User: The target is the H/ACA RNA-protein complex protein Gar1 from Nitrososphaerota.

Target sequence: MEEVGTVLRRARSGMVIVKLKREPKEGQVLCDSKGRPVGKVVEVFGPVRSPYASLMPKTDRVEGLLGEKVFTRD

Starting nanobody, numbered sequentially along the chain: QVQLQESGGGLVQAGGSLRLSCAASGSNVILYFMDWDRQAPGKQRELVATISLKGNTMYADSVKGRFTISRDNAKNTVYLQMNSLKPEDTAVYYCNAHTIDSNDRTSVYWGQGTQVTVSS

Co-folded model of the target and the binder:
Amino acid sequence: MEEVGTVLRRARSGMVIVKLKREPKEGQVLCDSKGRPVGKVVEVFGPVRSPYASLMPKTDRVEGLLGEKVFTRD
Amino acid sequence: QVQLQESGGGLVQAGGSLRLSCAASGSNVILYFMDWDRQAPGKQRELVATISLKGNTMYADSVKGRFTISRDNAKNTVYLQMNSLKPEDTAVYYCNAHTIDSNDRTSVYWGQGTQVTVSS
């Protein structure tokens, strides 16, 4: 698993906002440190030197997501 | 700080249409989502529609097929086209913006609201 970034918040729509360390592919599923799905990448946005992503959620877990690192599988 | 100003509300007969606008003004932040919410008397505020920077949209089931959200990023303005209006759509409609600043701090800013009244 390769670290992609850190969760900043979950928006009111349920979308998960991530500060990126590495740019993922659109449609890529990101997981927590235990390999559990967090969400699928919908959009990469923001400045080139400070990118963010929005994720369609794949978990009902809301508590504890804030500040969690997210990873690619394999 | 971000300030939001809604316009375009009013009185309309059932089956009619309205177009709401919301202009955002303010500081150096990324407006990554802009939303329309509504609140009818005696009810909780509900999310109606949301739109991302790149135009990805989501709608409440109650308005799908009738309402269309859009945005003009050059003007920092979001729109809500409301067609086939029903009396149940009567509410105060609020614009809101989700922001990220240069310190990765997120915030939500709200407008004052605009009244939409749909008569039967």

Advisor: All structures and binding outcomes discussed here come from computation rather than measurement.

User: What does T106S in the nanobody's CDR3 do?

Advisor: It is predicted to be strongly deleterious. T106 rests against target R9, and with serine no reliable binding pose emerges. Threonine's extra methyl may support that packing or the loop's shape.

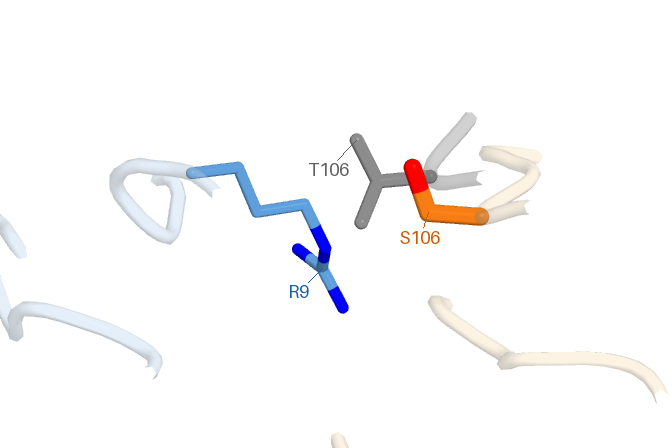
T106S beside target R9, with the old side chain gray, the new one orange and target residues blue. Each close-up shows one of several predicted models, with close polar atoms joined by dashes; the text follows the consensus of the predictions, so the two can differ.

User: And D104S with T106P, both in CDR3?

Advisor: The pair is computed to be highly unfavorable. D104 ordinarily forms a salt bridge with target K19, hydrogen-bonds to target Y52 and packs against both and L8. The mutant cannot be placed confidently. Proline may distort the loop, but the mutations' effects are not separable here.

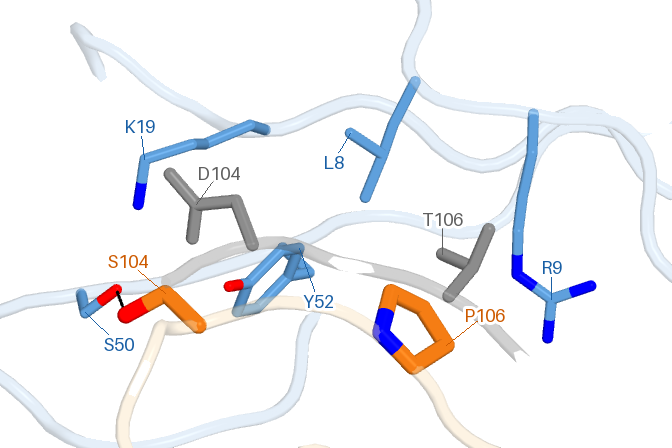
D104S and T106P with target L8, R9, K19 and Y52.

User: How does D101Q in that loop fare?

Advisor: It is predicted to be strongly deleterious. D101 only grazes target Y52, yet glutamine leaves the complex without a dependable pose. The contacts do not explain this.

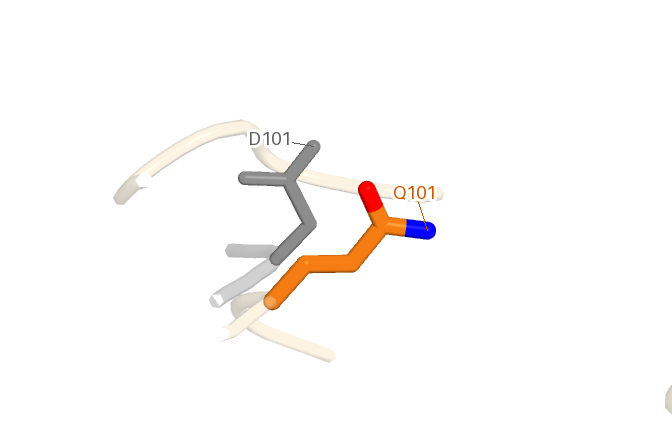
D101Q, with no target residue near enough to be drawn.

User: What about T50A in CDR2 with N96D in CDR3?

Advisor: Together they are computed to be very unfavorable. Binder position 50 brushes target S13 either way, while D96 turns a faint contact with target R12 into a salt bridge. However, binder R45 now lies near that same positive arginine, and binder F33 loses target A11. These changes may outweigh the new bridge.

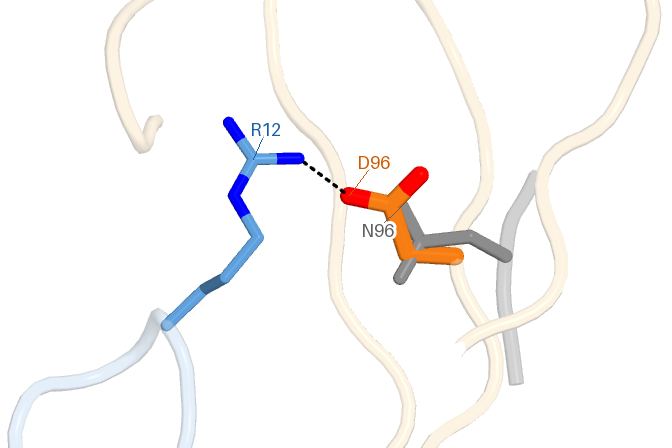
N96D beside target R12.

User: What happens with S52Y and N56R in CDR2?

Advisor: This design is predicted to be deleterious. Both original residues hydrogen-bond to target E43. The tyrosine instead packs against target M15, V42 and S54, and the arginine merely skims target V42 and M56. Binder H98 and I100 also lose packing on target R12 and F45, respectively. The added bulk seems a poor trade for those hydrogen bonds.

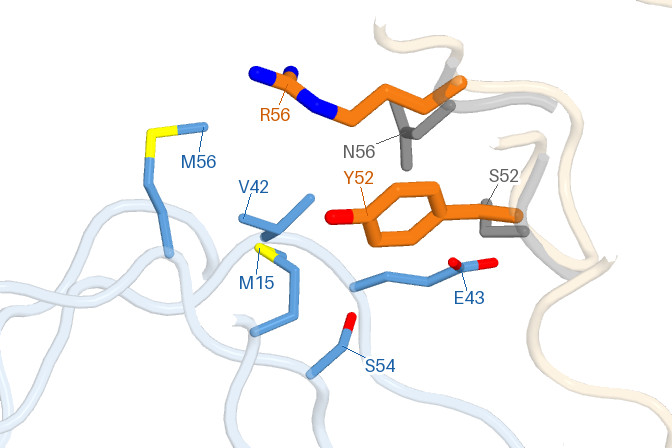
S52Y and N56R with target M15, V42, E43, S54 and M56.

User: What does I100T do in CDR3?

Advisor: It is computed to be highly unfavorable. I100 lies against the rings of target F45 and Y52, and no convincing pose is found with threonine. A smaller, more polar side chain probably covers this hydrophobic patch poorly.

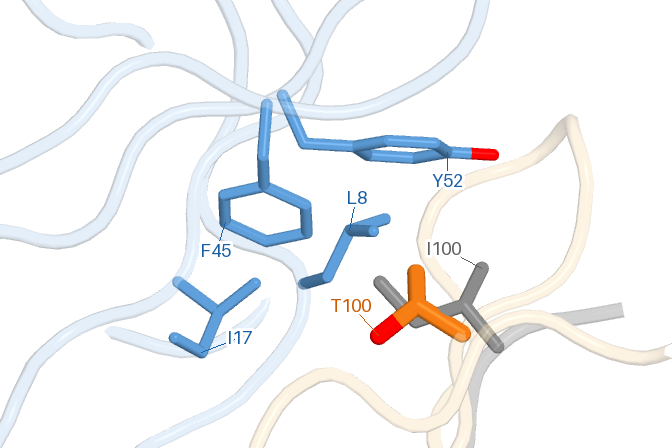
I100T overlaid on the reference pose, with target L8, I17, F45 and Y52.

User: And Y32E in CDR1 with S52L?

Advisor: The combination is predicted to be deleterious. E32 gains a salt bridge to target R9 and keeps target F45, but gives up tyrosine's contact with target I17. L52 packs against target E43 without serine's hydrogen bond. Despite gains elsewhere, binder F33 loses target M15 and I17, and binder I30 loses target Y52, so poorer hydrophobic coverage may contribute.

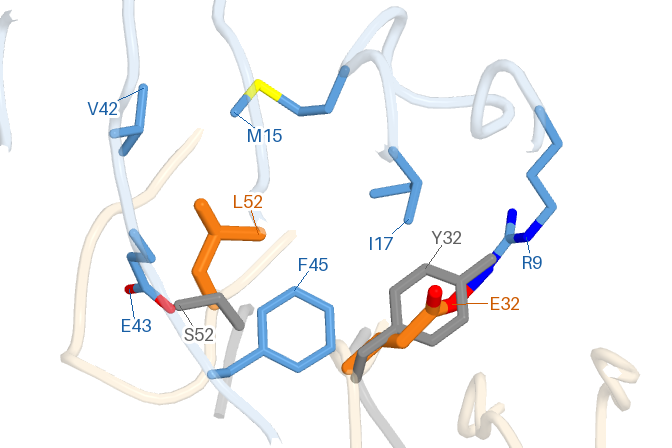
Y32E and S52L with target R9, I17, E43 and F45.

User: How about D104Q?

Advisor: It is computed to be unfavorable. Glutamine still packs against target K19 and Y52 and hydrogen-bonds to target S50, but the K19 salt bridge, Y52 hydrogen bond and L8 contact disappear. The longer side chain may fit this polar site less well.

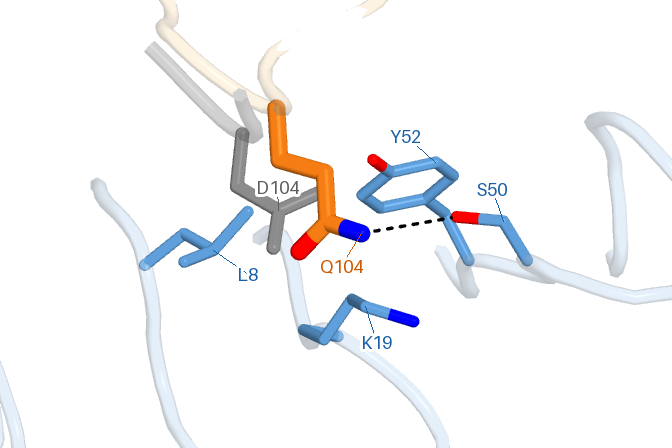
D104Q with target L8, K19, S50 and Y52.

User: What comes of S52R with K54H in CDR2?

Advisor: They are predicted to be strongly deleterious. In the reference, binder S52 and the backbone of binder K54 hydrogen-bond to target E43, and K54 also bonds to the backbone of target V44. The mutant has no reliable pose. Arginine complements glutamate in charge but may be too large here, and histidine could also be responsible.

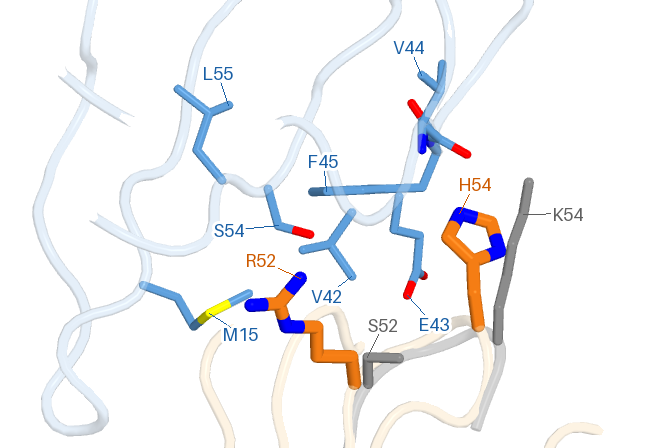
S52R and K54H overlaid on the reference pose, near target V42, E43 and V44.

User: And D104L?

Advisor: Leucine is computed to be very unfavorable, leaving the pose uncertain. Its side chain cannot reproduce aspartate's polar bonds to target K19 and Y52, which suggests that packing alone is insufficient here.

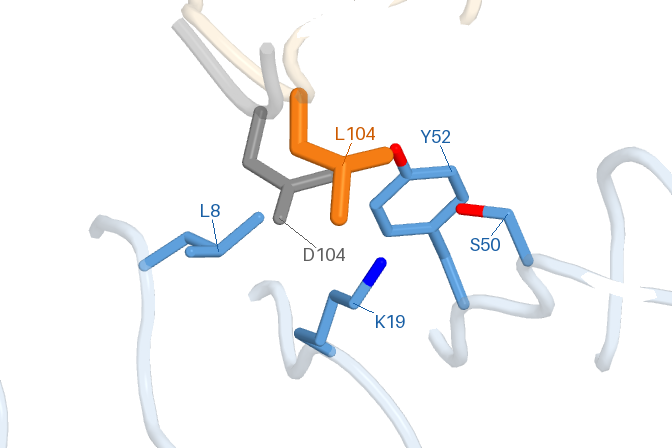
D104L overlaid on the reference pose, with target L8, K19, S50 and Y52.

User: What does V108D in CDR3 do?

Advisor: It is predicted to be beneficial and becomes the reference. Valine scarcely reaches target R9, whereas aspartate forms a salt bridge with it, and binder Y32 gains a hydrogen bond to the same arginine. The acid apparently adds a charge partner while giving up little packing.

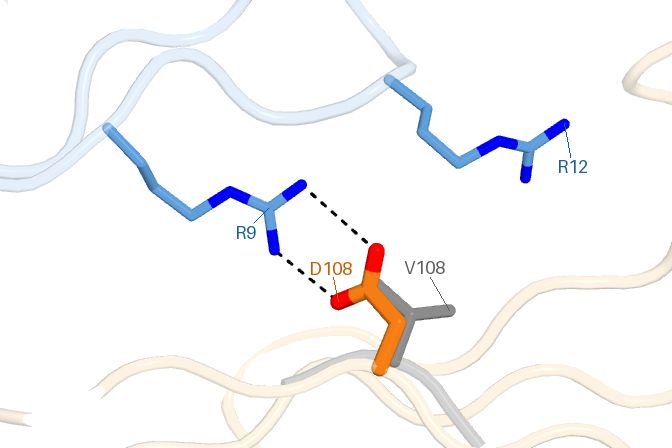
V108D with target R9 and R12.

User: On that background, what about I30V in CDR1 with L53I in CDR2?

Advisor: The pair is computed to be unfavorable. Both positions still touch target F45, but the shorter V30 no longer reaches target Y52, and binder L47 loses target R12. Reduced coverage of the aromatic patch is a plausible cause, though L53I may contribute.

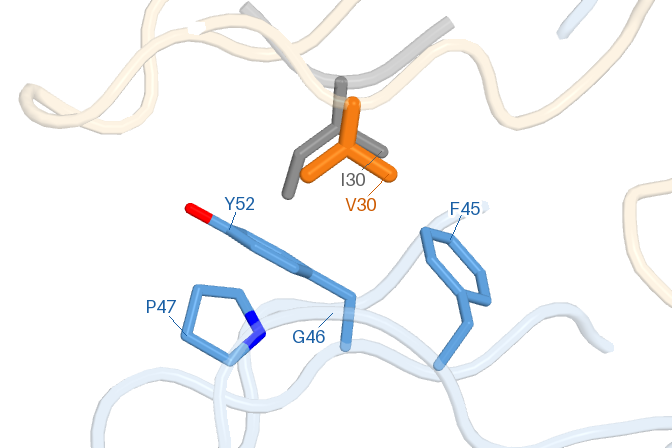
I30V with target F45, P47 and Y52.

User: And M58S in CDR2 with T106E?

Advisor: This design is predicted to be strongly deleterious. S58 loses methionine's packing on target M15. E106 gains a salt bridge to target R9 but drops the target L8 contact that threonine makes in this reference, and binder L47 loses target S13. Another acid near R9 evidently does not guarantee a gain.

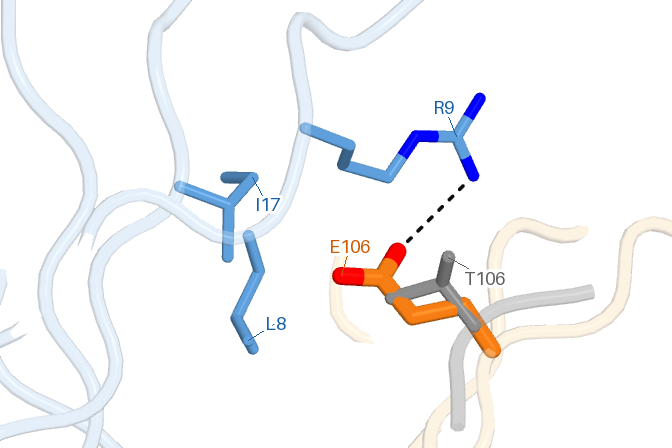
T106E with target L8, R9 and I17.

User: How do Y32K and F33M in CDR1 fare?

Advisor: They are computed to be highly unfavorable, with no trustworthy pose. The original rings together cover target A11, M15, I17 and F45, and Y32 hydrogen-bonds to target R9. Losing both rings while placing a positive charge near that arginine may be too disruptive.

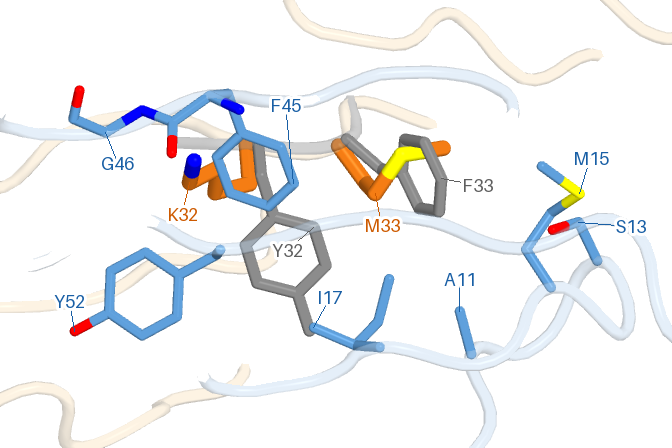
Y32K and F33M overlaid on the reference pose, with target A11, M15, I17 and F45.

User: What about D35N in CDR1 with D104S?

Advisor: The combination is predicted to be beneficial, and both mutations enter the reference. N35 gives up a salt bridge and only grazes target R12. S104 also loses its bridge, but hydrogen-bonds to and packs against target K19 and Y52. Binder H98 gains packing on target R9 and a hydrogen bond to the R12 backbone, while binder F33 loses target I17. Neither mutation can be credited alone, but serine's tolerance here points toward proline as the problem in D104S with T106P.

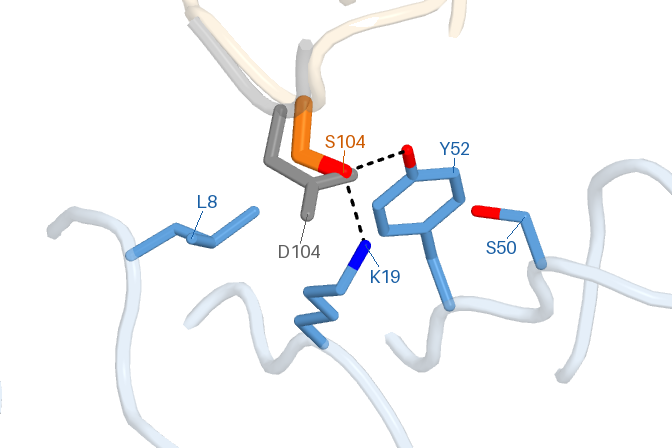
D104S with target L8, K19, S50 and Y52.

User: What do S52D and K54L do?

Advisor: They are computed to be unfavorable. D52 puts a negative charge beside target E43, probably repelling it, and binder N56 loses its hydrogen bond there. L54 keeps the backbone bond and packing with E43, but not lysine's bond to target V44.

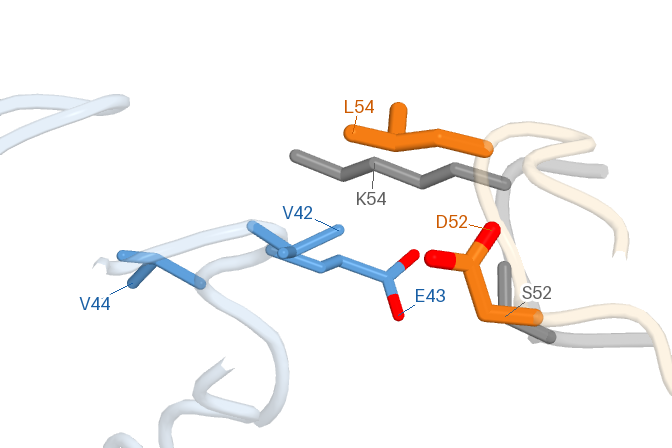
S52D and K54L with target V42, E43 and V44.

User: And N56L alone?

Advisor: It is predicted to be neutral, so the reference keeps asparagine. Leucine exchanges the hydrogen bond to target E43 for packing on target V42, apparently an even trade.

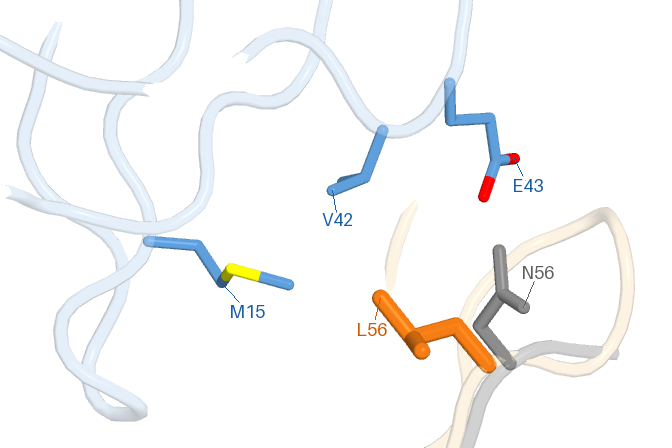
N56L with target M15, V42 and E43.

User: What happens with F33Y and H98E, in CDR1 and CDR3?

Advisor: The pair is computed to be favorable and is carried forward. Y33 keeps target A11 and trades target M15 for packing and a hydrogen bond with target S13. E98 forms a salt bridge with target R9 while retaining histidine's contacts with target A11 and R12. Binder N96 gains a hydrogen bond to R12, and binder T50 replaces L47 against S13. Both mutations plausibly suit this polar, positively charged stretch.

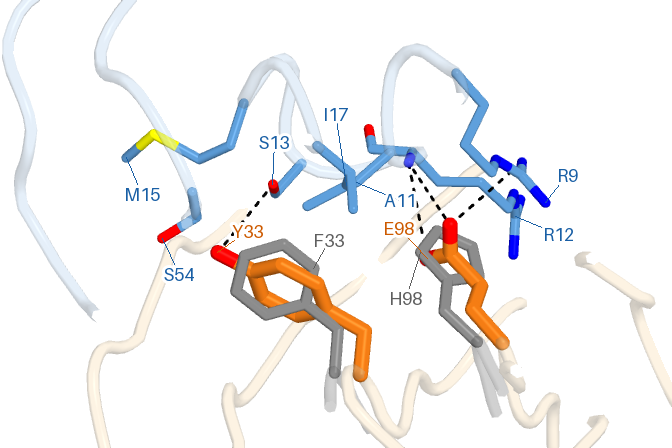
F33Y and H98E with target R9, A11, R12, S13 and M15.

User: And Y33S with M58G?

Advisor: This design is predicted to be neutral, leaving the reference unchanged. Y33 touches target A11 and S13, and M58 now touches S13, but neither replacement makes a lasting contact. Binder N56 loses its hydrogen bond to target E43, while the binder L53 backbone gains one. The contacts do not explain why so much side chain can go.

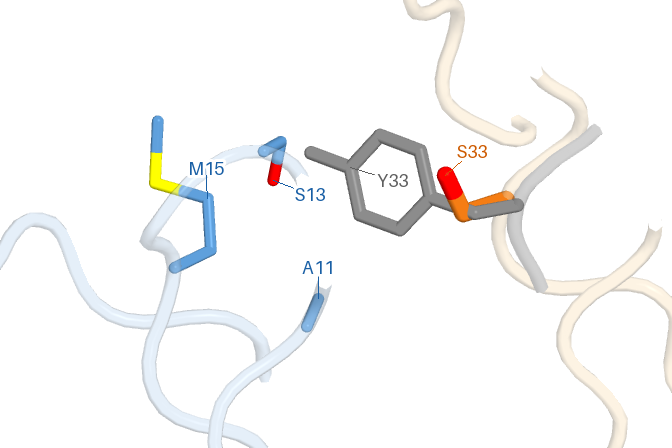
Y33S with target A11, S13 and M15.

User: Which design is best overall, and what does this target want?

Advisor: The best carries F33Y, D35N, H98E, D104S and V108D. It has a confidently modelled interface and is predicted to bind far better than the starting nanobody.

Final sequence: QVQLQESGGGLVQAGGSLRLSCAASGSNVILYYMNWDRQAPGKQRELVATISLKGNTMYADSVKGRFTISRDNAKNTVYLQMNSLKPEDTAVYYCNAETIDSNSRTSDYWGQGTQVTVSS

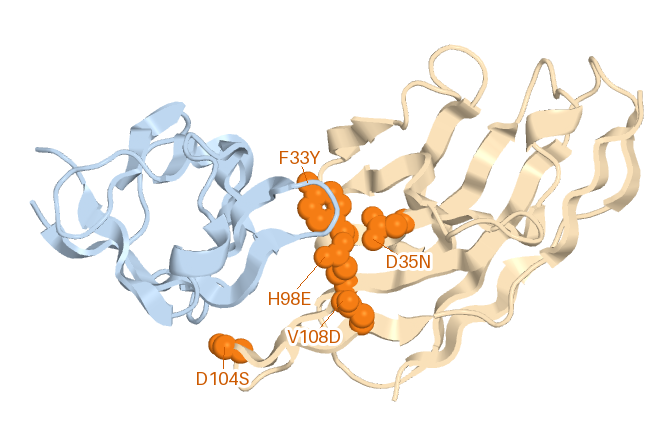
The final complex, with the target pale blue, the binder pale orange and side chains that differ from the start as orange spheres.

The predictions favor hydrophobic coverage of target F45 and Y52, supplied by binder I30, Y32, L53 and especially I100. Near target R9, they favor an acid at binder position 108 and probably 98, alongside threonine at 106. Target R12 is held by binder D37, N96 and E98, with packing from L47 and W110.

At target E43 and V44, they favor the hydrogen bonds of binder S52 and K54, although these positions change only in paired mutations. Beside target K19 and Y52, binder position 104 seems to need a short polar side chain, either serine or aspartate. Binder positions 33, 56 and 58 appear more forgiving.

The predictions argue against shrinking the residues over the aromatic patch, putting bulk or negative charge at binder position 52, and replacing binder D101 or T106. They also caution against adding salt bridges at the expense of existing packing.